# Reading an Interface One Substitution at a Time

A phenylalanine on one of the target's helices makes a good place to start. It is broad, flat and greasy, and the binder covers it with side chains from its first helix. Around it lie acidic, basic and small greasy residues, each asking for something different. What does each neighbor want?

The target is an ArsR family transcriptional regulator from Pseudomonadota. The binder is a small protein with two helices joined by a loop. Every structure and outcome here is computed, and no experiment has checked them.

Target sequence: MMDPARTHQKVPVTDLDRSACLGPDGAVMHVTRCLKMISGRWKLPILFRLYADGMQRSSLLLRDISDVSQKMLTQHLRELEADRLIRRIDFGETPPRVEYRLTDRGEALMPVLLAARQFSEDHDQASDRAGDRLRAHGSFRPRG

Starting binder sequence: NSEEEEEKEKILKSFRKVQKDFIKFLKFLRDNGDDEDITDESIEKTEKFFEFLRDELEEKLNQ

Here is the predicted structure of the unmutated complex.
Amino acid sequence: MMDPARTHQKVPVTDLDRSACLGPDGAVMHVTRCLKMISGRWKLPILFRLYADGMQRSSLLLRDISDVSQKMLTQHLRELEADRLIRRIDFGETPPRVEYRLTDRGEALMPVLLAARQFSEDHDQASDRAGDRLRAHGSFRPRG
Amino acid sequence: NSEEEEEKEKILKSFRKVQKDFIKFLKFLRDNGDDEDITDESIEKTEKFFEFLRDELEEKLNQ
């Protein structure tokens, strides 16, 4: 007589392993801290501009980032500098010339942001292809 | 079909890249002495967490 209670095979995830991974000293803390560094509407646009174009004047950032006010730009630049992701460089000129660049810490963060973008794009491409197949199969009707 | 398998492999590959680049960033922070909360142990816990997430993602993609 077979034992029907023994038909299931599960990969156990113990409460200890989950607690170690999800605790405040684990992944949640590190991911949350990283997300706080870049939180705010204008921080990612600033970081990607500096990554792509290199050291930049605040006046060019103001022109090139659509819809940002000077007040908001200045505030976000200060916050990024406080998190040590960017550095402010004053050239001491008349009229004043001030530029910003990524720090080594900011440079080290950018691959993470690029990988997250690639992951999002890969997921969107899968959704777009499914939609394209649906449109191709069901779209064509009225020739008459 | 093979197109669905390619899409699954792309998603899993880019997720692994997010994991690898995030761990590399944490190791950079540890090595530059900028944050005492970042230790070998906390990095290992984070890597195990991403491994659990990847396994769960792969299981859902195969459904």

That phenylalanine is the target's Phe119. At the start, the binder's Ile11, Ser14 and Phe15 pack against it. Farther along, binder Phe22 sits among the target's His30, Val31, Cys34 and Val112, while binder loop acids face the target's Arg33 and Arg105. Each round changes the working design, and a change is kept only if the prediction improves.

## The second helix and the first helix's inner face

Does Glu41 to Lys, on helix 2, make this binder stickier to the target? Glu41 has no steady contact with the target.

Yes, stickier, by prediction, and Lys41 joins the working design. Lys41 makes no steady contact either, and elsewhere binder Glu3 and Glu7 lose salt bridges with Arg133, while Phe49 leaves Leu22. The contacts don't explain the gain.

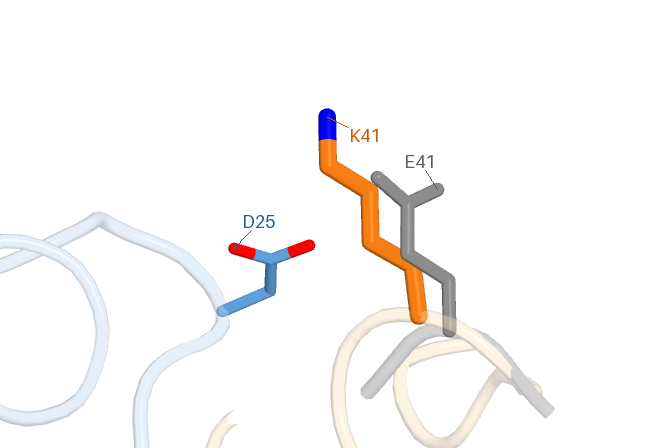
Glu41 to Lys near the target's Asp25, with the old side chain gray, the new one orange and the target blue. Dashes in these pictures mark polar contacts in a single prediction; the text counts only contacts that most of the models share.

Would you kindly let me know whether a variant with Lys10 to Glu, Phe22 to Asn and Leu29 to Lys, all on helix 1, is predicted to improve on the working design? Lys10 pairs with Asp122 and hydrogen bonds to Gln125, Phe22 packs on His30, Val31, Cys34 and Val112, and Leu29 lies on Arg105.

No, a large step backward is predicted, and the working design stands. The model finds no dependable placement, so there are no new contacts to read. Each change plausibly clashes in charge or polarity with its old neighbors, but the round can't say which matters most.

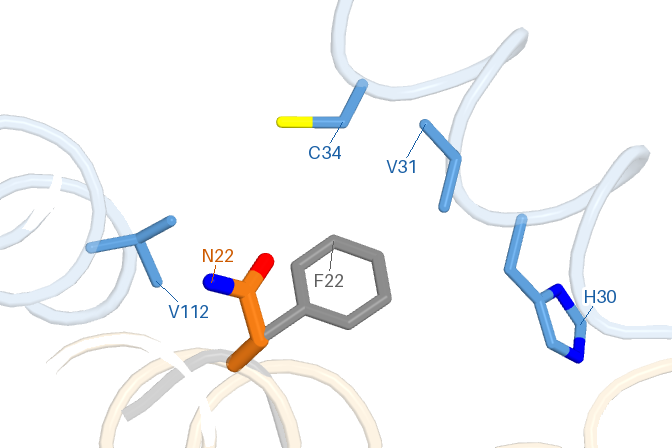
Phe22 to Asn, beside the target's His30, Val31, Cys34 and Val112.

Is Asp21 to Ile on helix 1, paired with Phe52 to Tyr on helix 2, an upgrade? Asp21 packs on Pro111 and Val112, and Phe52 on Val13.

No, it is predicted to be a steep downgrade, so neither is kept. The variant has no trustworthy pose. Greasy isoleucine looks reasonable beside proline and valine, so the old contacts don't explain the result, and the pair can't be separated.

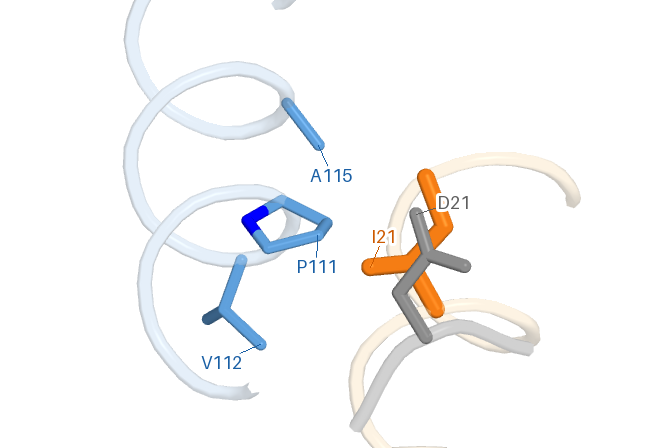
Asp21 to Ile, beside the target's Pro111, Val112 and Ala115.

## Around Phe119

Quick sanity check on Ser14 to Gln (helix 1) with Leu57 to Ile (helix 2): gain, loss or wash? Ser14 packs on Gln118 and Phe119 and hydrogen bonds to Asp122. Leu57 also packs on Phe119.

Loss, and a heavy one, according to the model. The working design is unchanged. No reliable pose emerges. Glutamine is still polar but much bulkier than serine, so crowding is one possible reason, though Leu57 changes too.

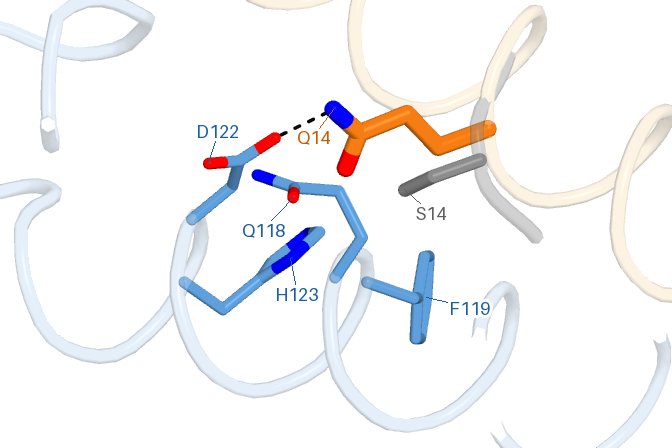
Ser14 to Gln, beside the target's Gln118, Phe119, Asp122 and His123.

Does Ile11 to Lys on helix 1, together with Asp55 to Tyr on helix 2, make the binder stickier? Ile11 packs on Phe119, Asp122 and His123, while Asp55 has no steady target contact.

No, far less sticky, the prediction says, and both substitutions are dropped. The binding pose can't be pinned down. Lysine's charge is probably a poor trade for isoleucine's greasy surface against Phe119, but Tyr55 may share the blame.

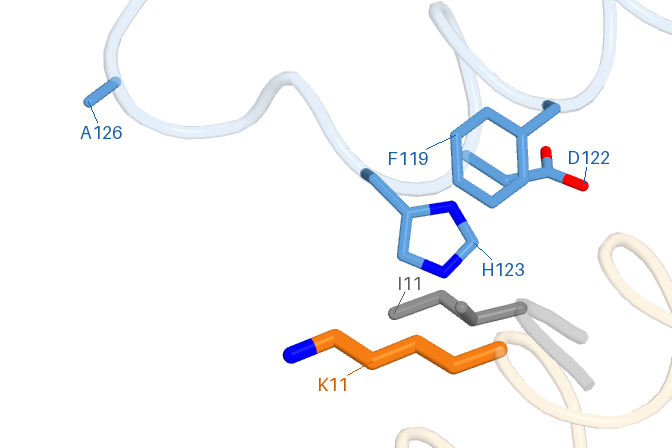
Ile11 to Lys, beside the target's Phe119, Asp122, His123 and Ala126.

Back to Ser14, now alone: would you let me know whether Ser14 to Val is predicted to be an improvement? The serine still touches Gln118 and Phe119 and hydrogen bonds to Asp122.

No, it is predicted to be a big step backward, and Ser14 stays. Again the model settles on no clear placement. Valine is close to serine in size, but its side chain can't hydrogen bond to Asp122, which is a likely reason.

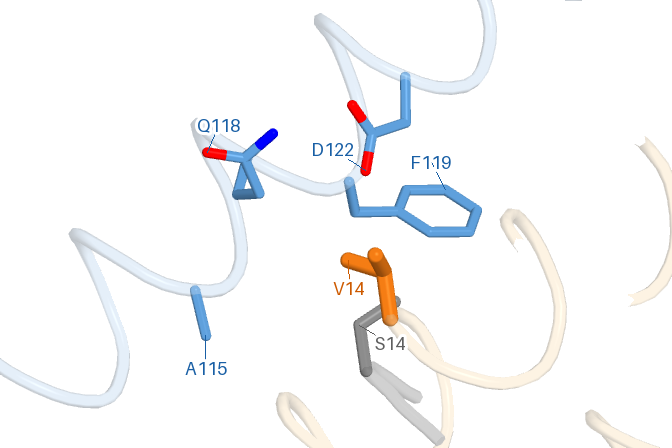
Ser14 to Val, beside the target's Ala115, Gln118, Phe119 and Asp122.

## The acidic loop and the middle of helix 1

Is Asp35 to Glu, in the loop, an upgrade? Asp35 packs on Arg33 and forms salt bridges with Arg33 and Arg105.

No, more of a sidegrade, as modelled, and the working design keeps Asp35. Glu35 still packs on Arg33, but its salt bridges now go to Arg84 and Arg105. Keeping the negative charge among these arginines probably explains the near tie.

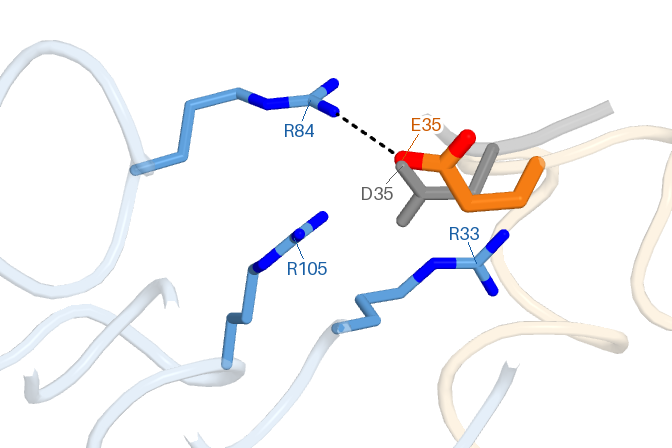
Asp35 to Glu, beside the target's Arg33, Arg84 and Arg105.

Quick sanity check on Val18 to Ala, on helix 1: gain, loss or wash? Val18 packs on the target's Ala115.

Loss, and a large one in the prediction, so Val18 remains. No confident arrangement is left to inspect. Alanine is smaller, and the likely cost is greasy surface next to Ala115.

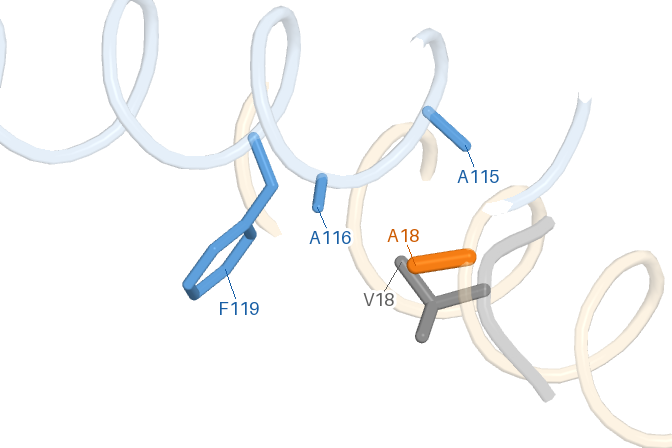
Val18 to Ala, beside the target's Ala115, Ala116 and Phe119.

Does combining Glu7 to Met and Asp21 to Gln, both on helix 1, make the binder stickier? Glu7 packs on Arg129 and forms a salt bridge with it, while Asp21 packs on Pro111 and Val112.

Yes, stickier, the model expects, and both enter the working design. Met7 has no steady contact in this model, and Gln21 keeps Pro111 and Val112. With a salt bridge lost and no contact gained, the contacts don't explain the result, and the two changes share the credit.

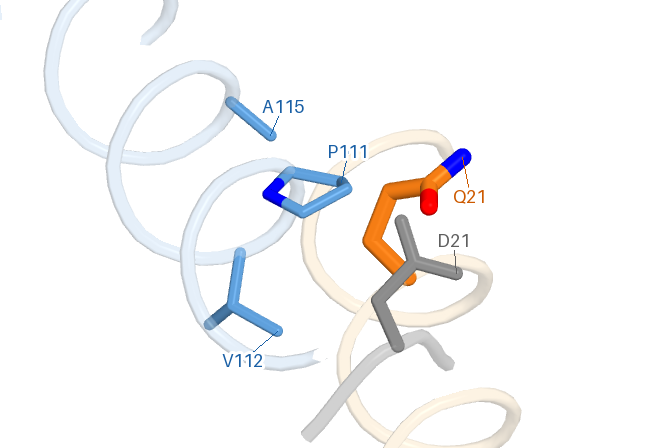
Asp21 to Gln, beside the target's Pro111, Val112 and Ala115.

## The Arg105 end and the His30 pocket

Would a variant with Phe28 to Gly, near the end of helix 1, be a predicted improvement on the working design? Phe28 packs on Asp104, Arg105 and Ala108.

No, the prediction is a severe step backward, and Phe28 stays. Gly28 touches nothing steadily. Binder Phe49 picks up the target's Val28, but Asp35 no longer packs on Arg33. Glycine has no side chain to replace the lost aromatic surface, which probably accounts for much of the drop.

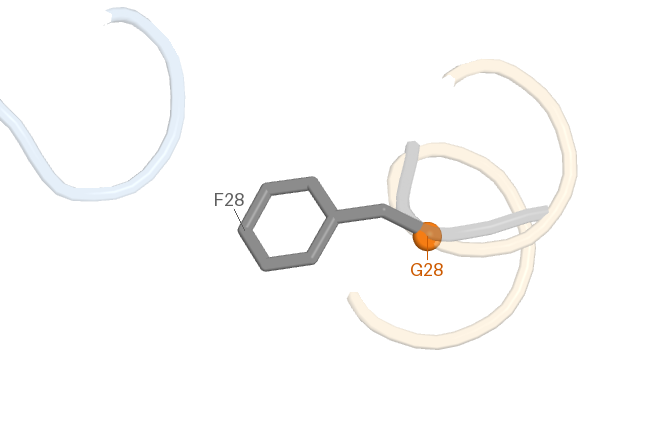
Phe28 to Gly, with no target residue close enough to be drawn.

Is Phe22 to Tyr on helix 1, with Asp37 to Tyr in the loop, an upgrade? Phe22 packs on His30, Val31 and Cys34, and Asp37 forms a salt bridge with Arg33.

No, a major downgrade is predicted, and neither is carried forward. The binder shifts: Tyr22 now meets Cys34 and Val112, and Tyr37 packs on His30 and Arg33. Leu26 loses His30, and Asp35 loses both its packing and its salt bridge with Arg33. The lost negative charge at position 37 may contribute, but Tyr22 can't be ruled out as the cause.

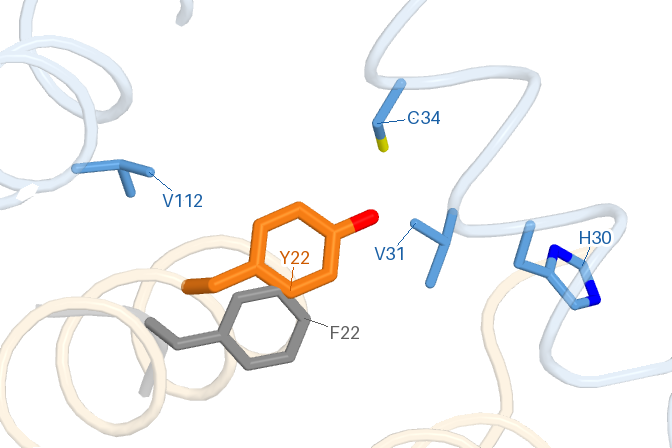
Phe22 to Tyr, beside the target's His30, Val31, Cys34 and Val112.

Quick sanity check on Asn1 to Ser at the start of the chain, with Ile11 to Val and Lys17 to Gln on helix 1: gain, loss or wash? Asn1 has no steady contact, Ile11 packs on Phe119, Asp122 and His123, and Lys17 packs on Ala115.

Gain, by prediction, and all three join the working design. Ser1 still touches nothing steadily, while Val11 and Gln17 keep the same neighbors as before. Valine at least preserves a greasy side chain against Phe119, but the contacts don't show where the improvement comes from.

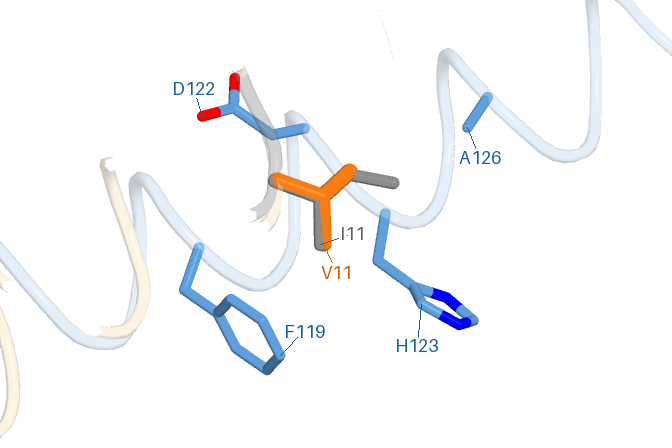
Ile11 to Val, beside the target's Phe119, Asp122, His123 and Ala126.

## The loop against His30 and Arg33

Does the set of Phe15 to His and Leu29 to Ile on helix 1, plus Ile38 to Phe in the loop, make the binder stickier? Phe15 packs on Phe119, Leu29 on Arg105 and Ile38 on His30.

No, much less sticky in the prediction, so the set is rejected. His15 and Ile29 keep their neighbors, and Phe38 adds Arg33 to His30. Meanwhile Asp35 loses its packing on Arg33 and its salt bridge with Arg105. That lost charge pairing may be part of the cost, though no single change can be blamed.

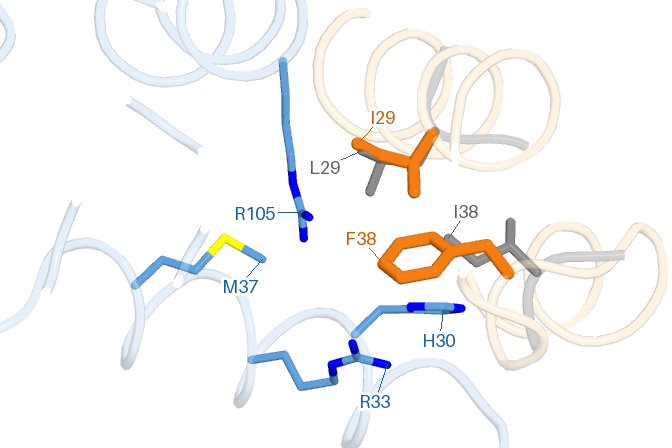
Ile38 to Phe and Leu29 to Ile, beside the target's His30, Arg33, Met37 and Arg105.

Please let me know: is the variant with Gln17 to Thr (helix 1), Ile38 to Ser (loop) and Glu56 to Tyr (helix 2) predicted to improve on the working design? Gln17 packs on Ala115, Ile38 on His30, and Glu56 touches nothing steadily.

No, a step backward is predicted, and the working design holds. Thr17 keeps Ala115, and Tyr56 finds no steady partner. Ser38 only grazes His30 and Arg33. Asp37 gains a hydrogen bond from its backbone to His30, but Asp35 again loses its packing on Arg33 and its salt bridge with Arg105. Serine's smaller, more polar side chain may cover His30 poorly.

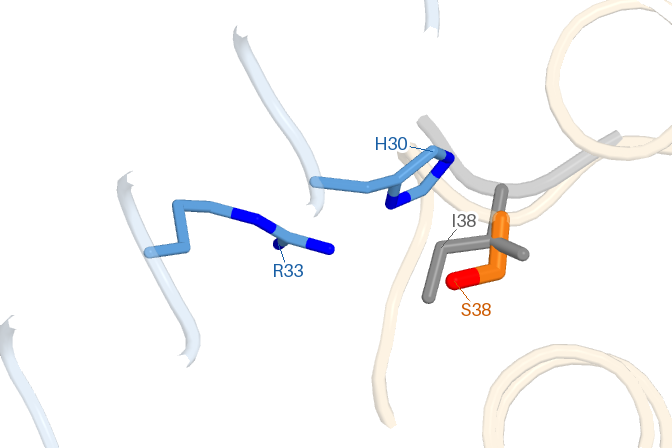
Ile38 to Ser, beside the target's His30 and Arg33.

## Greasy contacts and charged edges

Is Phe25 to Leu on helix 1, with Phe49 to Tyr and Leu57 to Val on helix 2, an upgrade? Phe25 packs on Cys34, Ala108, Leu109 and Val112, Phe49 on Cys21 and Ala27, and Leu57 on Phe119.

No, a downgrade in the model, and none is kept. Leu25 loses Cys34, Tyr49 loses Cys21, and Val57 has no steady contact. Asp35 also lets go of Arg33. Smaller side chains at 25 and 57 probably cover less greasy surface, but the shares can't be divided.

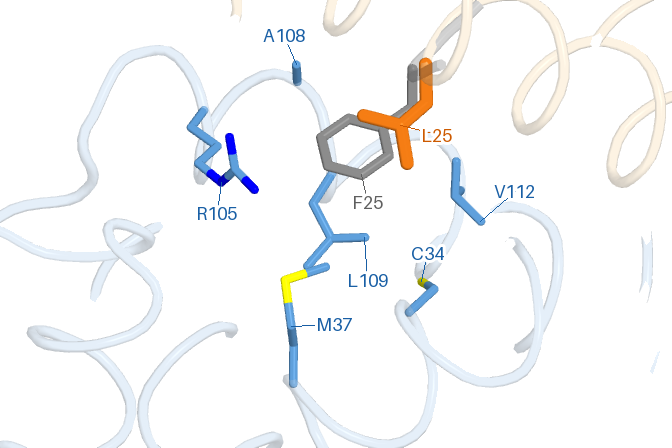
Phe25 to Leu, beside the target's Cys34, Met37, Arg105, Ala108, Leu109 and Val112.

Quick sanity check on Met7 to Arg and Gln17 to Asp, both on helix 1: gain, loss or wash? In the working design, Met7 packs on Gln125, Ala126 and Arg129, and Gln17 on Ala115.

Wash, the model predicts, so the working design stays as it is. Arg7 keeps only Arg129, and Asp17 just grazes Ala115. Glu3 loses a salt bridge with Arg129, while Ser42 gains packing on Asp25. The contacts don't settle why these changes balance out.

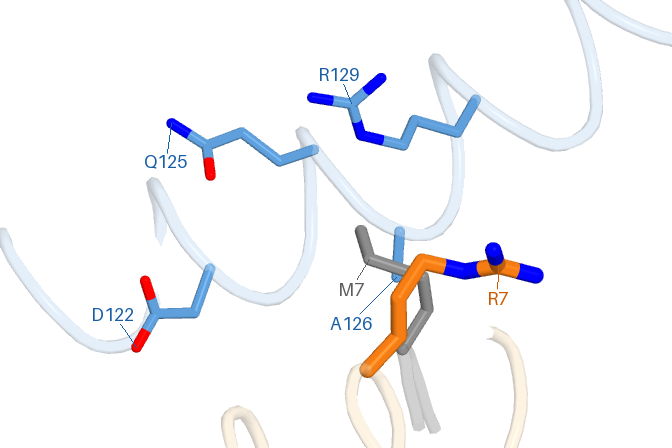
Met7 to Arg, beside the target's Asp122, Gln125, Ala126 and Arg129.

Does Phe15 to Tyr on helix 1, along with Asp35 to Gln in the loop, make the binder stickier? Phe15 packs on Phe119, and Asp35 packs on Arg33 with salt bridges to Arg33 and Arg105.

No, less sticky, by prediction, and both are set aside. Tyr15 still packs on Phe119. Gln35 packs on Arg33 and hydrogen bonds to it, but neutral glutamine can't form a salt bridge, a likely part of the loss. Gln17 also leaves Ala115, and Leu57 leaves Phe119.

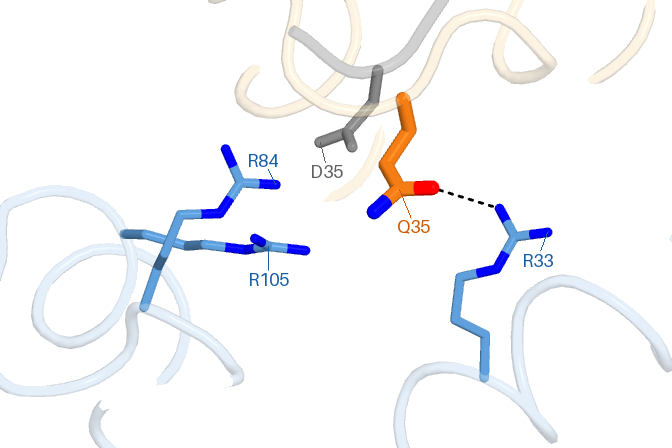
Asp35 to Gln, beside the target's Arg33, Arg84 and Arg105.

Would the variant with Gln21 to Lys, Phe25 to Lys and Leu26 to Val, all on helix 1, be a predicted improvement? Gln21 packs on Pro111 and Val112, Phe25 on Cys34, Ala108, Leu109 and Val112, and Leu26 on His30.

No, the prediction is a drastic step backward, and the working design survives. The model can't place this variant with confidence. A charged lysine at 25 is a likely problem among such greasy neighbors, though the other two changes may add to it.

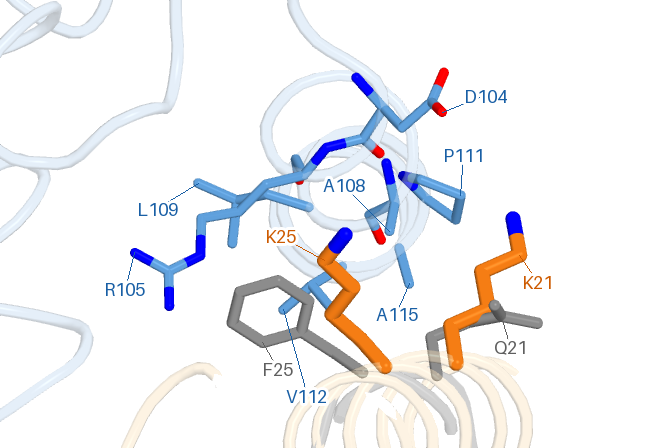
Phe25 to Lys and Gln21 to Lys, beside the target's Asp104, Arg105, Ala108, Leu109, Pro111, Val112 and Ala115.

## The whole interface

The overall best is the design carrying Ser1, Met7, Val11, Gln17, Gln21 and Lys41. It is predicted to be far better than the start, with a confident modelled interface.

Final binder sequence: SSEEEEMKEKVLKSFRQVQKQFIKFLKFLRDNGDDEDITDKSIEKTEKFFEFLRDELEEKLNQ

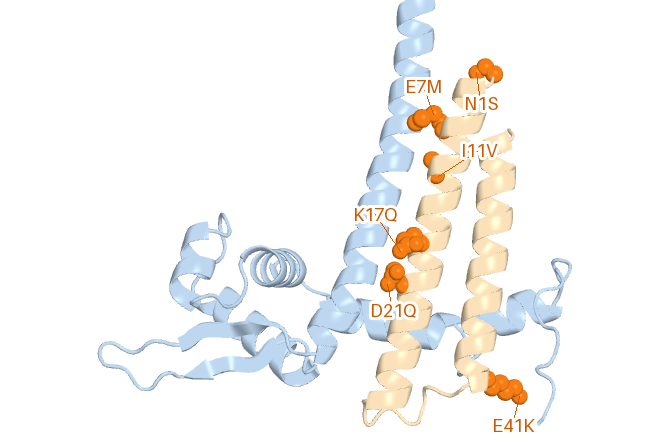
The whole final complex, with the target pale blue, the binder pale orange and the side chains that differ from the start as orange spheres.

So what does this target want from a binder? The predictions favor a greasy stripe along helix 1. Val18 against Ala115 and Phe28 against Asp104, Arg105 and Ala108 have the clearest support, since trimming either one alone is predicted to be very costly. Phe22 and Phe25 look best left as phenylalanine, though every test there came with other changes. Position 11 appears to accept valine as well as isoleucine, while lysine fared badly in company.

Position 14 favors a small side chain that can hydrogen bond to Asp122. Valine alone fails in the predictions, and bulkier glutamine does so alongside another change.

In the loop, position 35 favors a negative charge facing the target's arginines: glutamate roughly matches aspartate, while glutamine fared worse in a pair. Ile38 suits His30 better than the serine or phenylalanine variants did, but both were tested in groups.

Positions 7 and 17 look more forgiving. Gln21 belongs to the best design, yet its own share of the gain is unknown, as is the reason Lys41 helps. The predictions advise against shrinking the greasy stripe, placing charge within it or neutralizing the loop's acid.